An arginine stands out in this site, a charged residue among mostly greasy neighbours. It belongs to a bacterial methylated-DNA–protein-cysteine methyltransferase, a member of a family that repairs alkylated DNA by moving the alkyl group onto one of its own cysteines. The binder is a 69-residue minibinder.

Target sequence: MNFFTVKVLKIVSKIPVGQVRTYKWVASEAGNPRAARAVGQIMKNNPYPLIIPCHRVVRSNKEIGGYAFGKNYKKLLLELERNVKCLLSRK

Starting design: HFSEEERREAYIAFYAIALRRFIEKNRNSKDAEEKLEKFSKALKKVLKKAMKEDMTPDEMLKELDSLLQ

Modelled complex:
């Protein structure tokens, strides 16, 4: 596993529940702002689903992205996580 | 043996149900942040076990409940 892949996985692992980041943002944080497609491939091949929360990485516009592996599930998980975040923000 | 797709579907079903239960149990809780931390640690333990074994969502939920005792 190369250094860029390790950096991407570490960055994604830190995205808090109820938040999302774009593929472009992750690529930039990992040191290669032009590598958003490579980030997408890394997320597709994520060996630790949910432990490394690749569902929190989305396309820059309205697109959720990543429909190849559970299109409705990605939307559902993000909705549920937003509700968890709302619990933390109450009061 | 589960295929990769079957395993992914099981993880997602487990996680979605676990999140719904957490939301319902903590809807009016004052200590939700502390409970989320414990919940997150237990989730990771269940998922790590499920990576080594073929577990159904129901088996993963039972394991989660045991850890959250």
């Amino acid at each position: 596993m190369n250094f860029f892949t390790v950096k991407v996985l570490k960055i994604v692992s830190k995205i808090p529940v109820g938040q999302v980041r774009t593929y472009k943002w992750v690529a930039s944080e990992a040191g290669n702002p032009r590598a958003a497609r490579a980030v997408g491939q890394i997320m597709k091949n994520n060996p630790y689903p949910l432990i490394i929360p690749c569902h929190r990485v989305v396309r820059s516009n309205k697109e959720i992205g990543g429909y190849a592996f559970g299109k409705n599930y990605k939307k559902l998980l993000l909705e549920l996580e937003r509700n968890v975040k709302c619990l933390l923000s109450r009061k | 043996h589960f295929s990769e797709e079957e395993r992914r579907e099981a993880y997602i079903a487990f996680y979605a149900i676990a999140l719904r239960r957490f939301i319902e149990k903590n809807r009016n809780s004052k200590d939700a942040e502390e409970k989320l931390e414990k919940f997150s640690k237990a989730l990771k333990k269940v998922l790590k076990k499920a990576m080594k074994e073929d577990m159904t969502p129901d088996e993963m939920l039972k394991e989660l409940d045991s850890l959250l005792q």

The arginine is R56 of the target. In the starting model it shares hydrogen bonds with Y15 of the binder, as does E81 of the target. Around this polar spot the surface is largely nonpolar: P49, L50 and I51 in a loop, and Y73, L77, L80, V84 and L88 along helices. The binder covers it with two helices. Helix 1 supplies R8, Y11, I12, Y15, L19, R20, F22 and I23; helix 2 supplies L36, L47 and M51. In the loop between them, the backbone of R27 hydrogen-bonds to R90 of the target.

The structures are models, and the direction of every binding change is a computational prediction that no measurement has confirmed. Each step below alters the best design so far, called the baseline.

Step 1: Y11→K with K30→F

The variant carrying Y11→K and K30→F is built from the starting design. Toward the target, it is predicted to be the weaker binder, so the baseline stays as it is. In the baseline, Y11 on helix 1 lies against P49 of the target, while K30 in the loop only grazes K91. The model places neither new side chain reliably. A charged lysine is probably a poorer partner for a proline than an aromatic ring is, but the two changes come together and their effects cannot be separated.

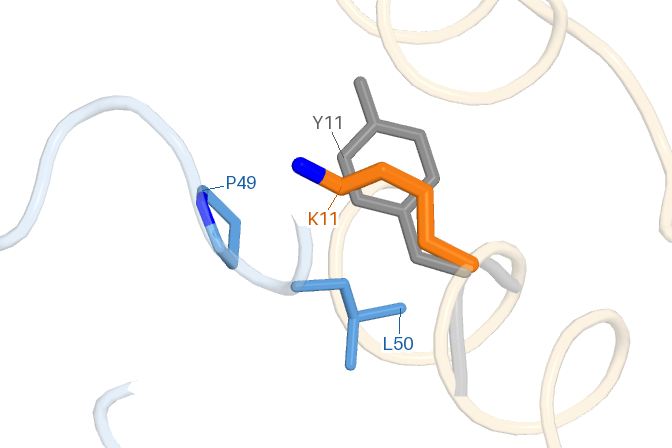
Y11→K laid onto the earlier design's pose, with the old side chain in gray, the new one in orange, and target residues P49 and L50 in blue. Throughout, dashed lines are the polar contacts of just the one model drawn; a bond that most other predictions lack is treated as absent in the text.

Step 2: R20→V with K30→W

R20→V and K30→W together vs. the baseline: predicted weaker. The baseline is kept. R20, on helix 1, rests the carbon-rich part of its side chain on L80 of the target, and K30 has its slight contact with K91. Again the model gives no dependable position for either replacement. Valine is much shorter than arginine and may cover less of L80, though the change at position 30 could equally be responsible.

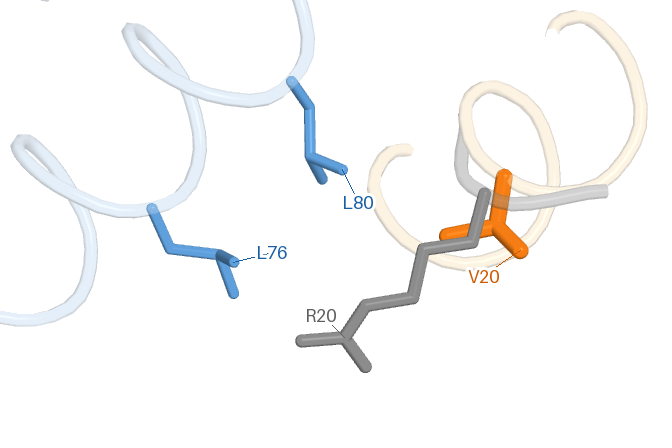
Close-up of R20→V with target residues L76 and L80.

Step 3: L19→E

Comment attached to L19→E: predicted to hurt binding, and by a large margin. The baseline does not change. L19 sits on helix 1 and presses against L80 of the target, one nonpolar side chain on another. The glutamate has no reliably modelled position, so its new contacts are unknown. The likely reason for the loss is that a negative charge is unwelcome where the target offers a leucine.

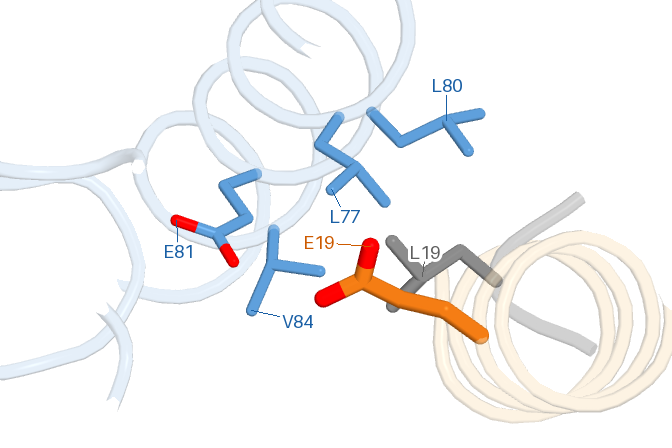
Close-up of L19→E with target residues L77, L80, E81 and V84.

Step 4: R8→F

Under the R8→F variant, interaction with the target is predicted to be favoured, and this design becomes the new baseline. R8, near the start of helix 1, touches only F69 of the target. F8 reaches P49, Y67, F69 and Y73, a cluster of three aromatic residues and a proline. An uncharged aromatic ring probably suits such a cluster better than arginine does. Elsewhere, I12 gains a contact with L50, while Y11 loses P49 and I23 loses L80; the prediction improves despite those losses.

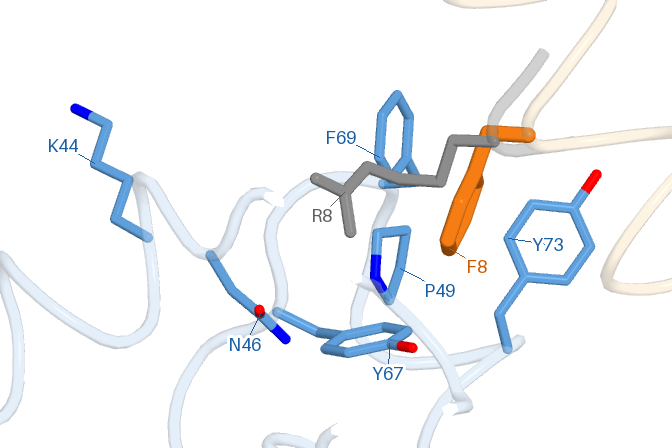
Close-up of R8→F with target residues K44, N46, P49, Y67, F69 and Y73.

Step 5: E33→I

The E33→I variant shows much reduced binding to the target, as predicted, and the baseline stands. E33 lies on helix 2 and has only a slight contact with L88 of the target. I33 has the same slight contact, so the contacts do not account for so large a drop. One possibility is the lost negative charge, since the target's nearby chain end carries the basic residues R90 and K91.

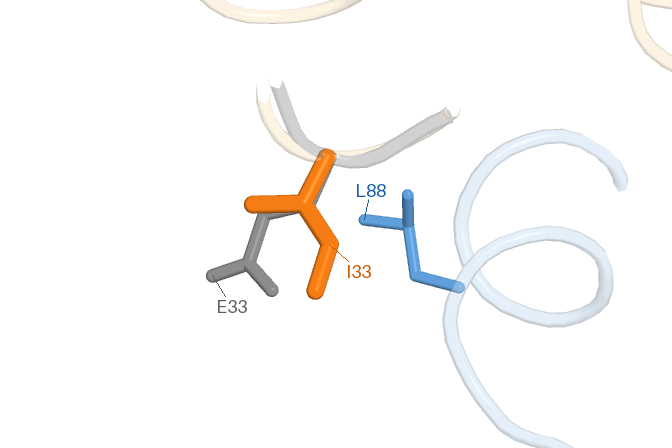
Close-up of E33→I with target residue L88.

Step 6: N26→S

The N26→S variant is built from the baseline that carries F8. Toward the target, it is predicted to be a far weaker binder, so it is not carried forward. N26 is at the end of helix 1, where it makes a marginal contact with L87 of the target. S26 makes the same marginal contact. Both side chains are polar and serine is the smaller, but nothing in the modelled interface explains a loss of this size.

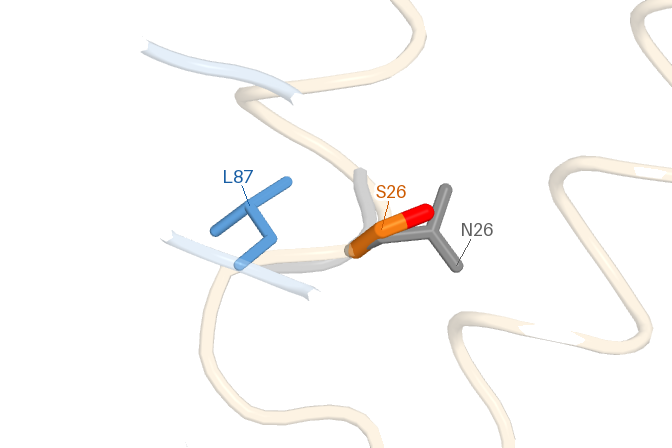
Close-up of N26→S with target residue L87.

Step 7: M51→I

M51→I vs. the baseline: far weaker, according to the prediction. The baseline remains in place. M51, on helix 2, lies against Y48 of the target, and so does I51 of the variant. The exchange keeps a nonpolar side chain and its one listed partner, so the contacts leave the result unexplained. Isoleucine is branched and less flexible than methionine, which may make it fit less well here, but that is only a guess.

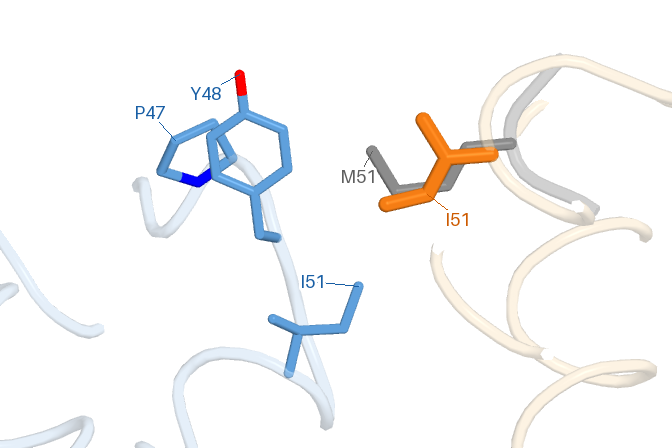
Close-up of M51→I with target residues P47, Y48 and I51.

Step 8: R27→E

Comment attached to R27→E: predicted not to matter for binding. The baseline is retained. Position 27 is in the loop, and its link to the target is a hydrogen bond from the binder's backbone to R90. That bond is present with either residue. Because the backbone makes it, even a reversal of side-chain charge can leave it intact, which probably explains the small effect.

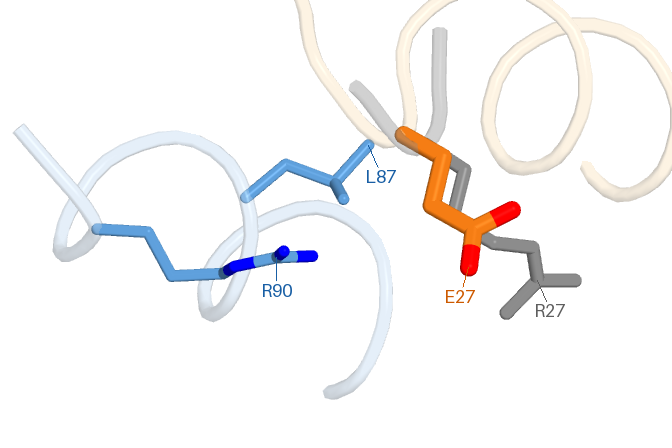
Close-up of R27→E with target residues L87 and R90.

Step 9: E5→Q with R20→L

Under the variant with E5→Q and R20→L, interaction with the target is predicted to be essentially unaffected, and the baseline stays. E5, near the start of helix 1, has no steady contact with the target; Q5 brushes F69. R20 has light contacts with L76 and L80 in this baseline, and L20 settles more firmly on L80. Leucine suits a leucine neighbour, but the firmer contact brings no predicted gain for the pair of changes.

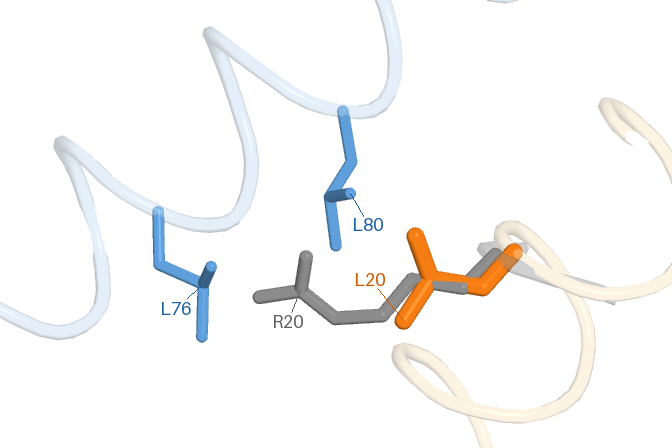
Close-up of R20→L with target residues L76 and L80.

Step 10: L47→M

The L47→M variant shows greatly reduced predicted binding to the target, and the baseline is unchanged. L47, on helix 2, lies against L50 and I51 of the target, and M47 keeps both partners. Elsewhere, R27 of the binder now comes close to R90 of the target, two positive charges that should repel. This may contribute, but the contacts do not show why so conservative an exchange costs so much.

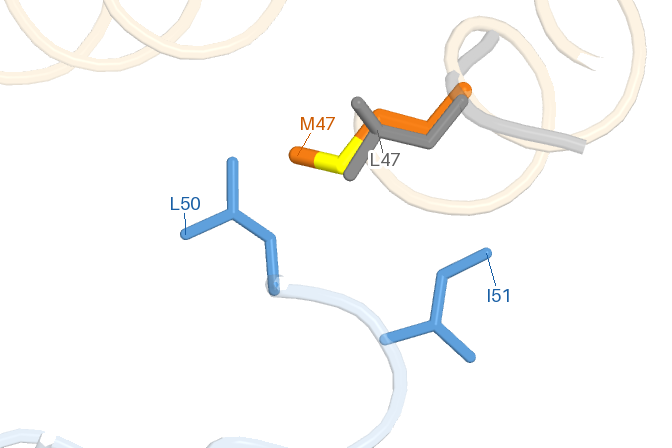
Close-up of L47→M with target residues L50 and I51.

Step 11: I12→Q with R27→S

The variant combining I12→Q and R27→S is built from the same baseline. Toward the target, it is predicted to be a far weaker binder, and it is set aside. I12, on helix 1, touches L50, Y73 and L77 of the target, while the backbone of R27 bonds to R90. Neither replacement is placed with confidence. Polar glutamine is probably a poor substitute in the nonpolar setting around I12. Step 8 shows that position 27 can tolerate a different side chain, but the pair was not separated.

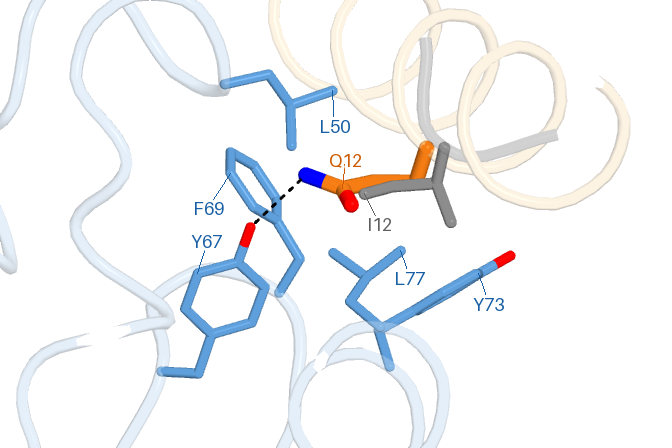
Close-up of I12→Q with target residues L50, Y67, F69, Y73 and L77.

Step 12: L19→Y

L19→Y vs. the baseline: predicted stronger. This design becomes the new baseline. L19 meets only L80 of the target, whereas Y19 covers both L80 and V84. Y15 also gains L80, and F22 gives up V84. The larger aromatic side chain probably helps by covering more nonpolar surface, at the same position where the glutamate of step 3 fares badly.

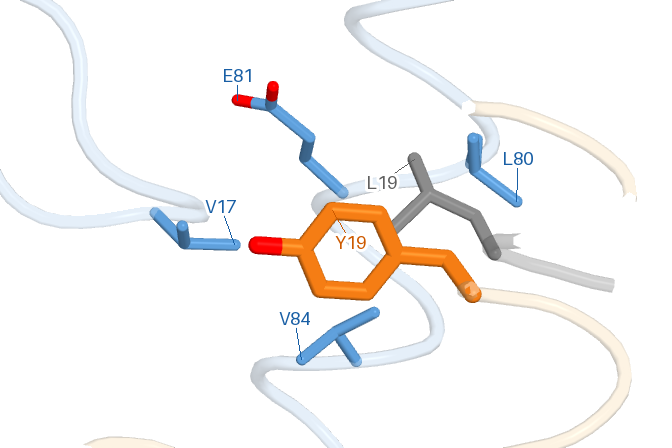
Close-up of L19→Y with target residues V17, L80, E81 and V84.

Step 13: A16→M with K44→R

Comment attached to A16→M with K44→R: predicted to make little difference to binding. The baseline, now carrying F8 and Y19, is kept. A16, on helix 1, only grazes L76 and L80 of the target, and M16 makes a fuller contact with L80. On helix 2, K44 lies against I51, but R44 just touches it. A gain at one position may offset a loss at the other, though the paired test cannot show this.

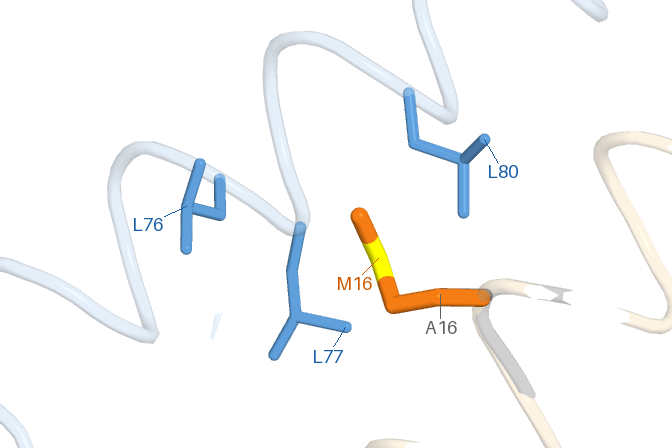
Close-up of A16→M with target residues L76, L77 and L80.

Step 14: Y19→M

Under the Y19→M variant, interaction with the target is predicted to be disfavoured, so the baseline holds. Y19 touches L80 and V84 of the target; M19 keeps V84 but loses L80. Methionine is nonpolar yet lacks the aromatic ring, and the lost coverage of L80 is a plausible reason for the weaker prediction.

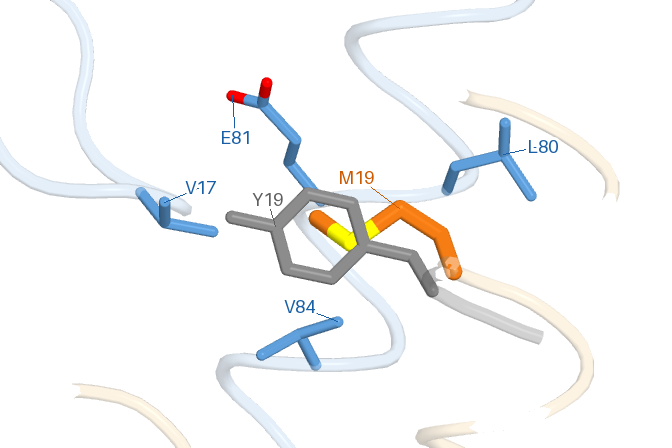
Close-up of Y19→M with target residues V17, L80, E81 and V84.

Step 15: E33→D

The E33→D variant shows practically unchanged predicted binding to the target, and the baseline is not replaced. Both E33 and D33 have a slight contact with L88. Aspartate is shorter but keeps the negative charge that isoleucine removes in step 5. Together, the two steps suggest that charge matters more than length at this position.

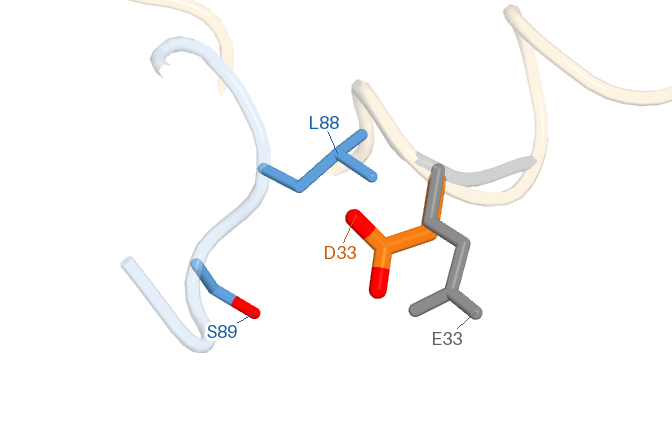
Close-up of E33→D with target residues L88 and S89.

Step 16: Y11→L with A16→M

The variant with Y11→L and A16→M is built from the baseline carrying F8 and Y19. Toward the target, it is predicted to be the stronger binder, and it becomes the new baseline. L11 touches L50 of the target as lightly as Y11 does. M16 replaces the faint contacts of A16 with fuller ones to L76 and L80, while M51 loses Y48. The longer nonpolar side chain at 16 may help, but neither change is tested alone.

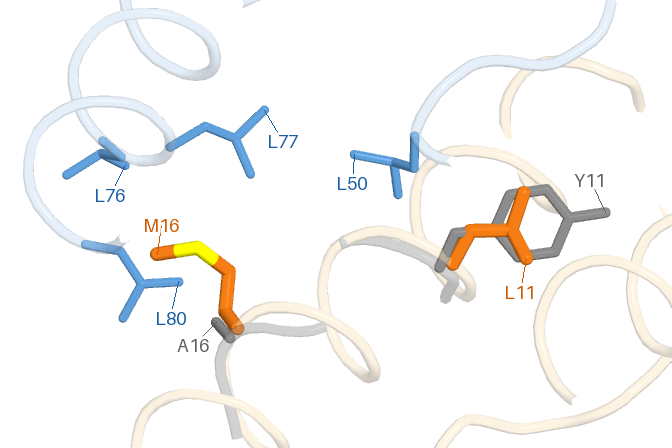
Close-up of A16→M and Y11→L with target residues L50, L76, L77 and L80.

The overall best

The design from step 16 is the best of the series, and its predicted binding is far stronger than that of the starting design. It differs from the start by R8→F, Y11→L, A16→M and L19→Y.

Final design: HFSEEERFEALIAFYMIAYRRFIEKNRNSKDAEEKLEKFSKALKKVLKKAMKEDMTPDEMLKELDSLLQ

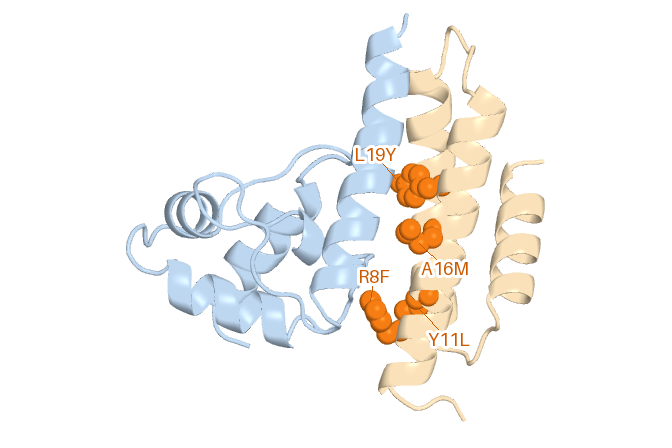
The whole final complex, with the target in pale blue, the binder in pale orange, and the side chains that differ from the start as orange spheres.

What this target wants from a binder

The predictions favor a helix 1 that presents a nearly continuous nonpolar face. Position 8 wants an aromatic side chain for P49, Y67, F69 and Y73. Position 12 carries an isoleucine against Y73 and L77, and polar glutamine there is suspect, though tested only in a pair. Position 19 favors tyrosine over leucine, methionine and especially glutamate, to cover L80 and V84. Methionine at 16 is promising on L76 and L80, but its benefit is not isolated. The same caution applies to leucine at 11, where lysine looks unsuitable.

Among these greasy contacts, Y15 keeps its hydrogen bonds to R56 and E81, a sensible feature to preserve although no step tests it. On helix 2, L36 covers V17, V84 and L88, while L47 covers L50 and I51. Leucine at 47 is best left alone, as are M51 and N26, even though the contacts do not explain why. Position 33 wants a negative charge: in the final model, E33 forms a salt bridge with K91.

The side chain at 27 matters less in the one change tested alone, and the final model leaves R27 near the like-charged R90. Aromatic residues at 30 appear only in weaker pairs, so they remain doubtful rather than excluded. Above all, the predictions advise against placing charge where the target presents L80, and against assuming that a similar side chain is a safe exchange.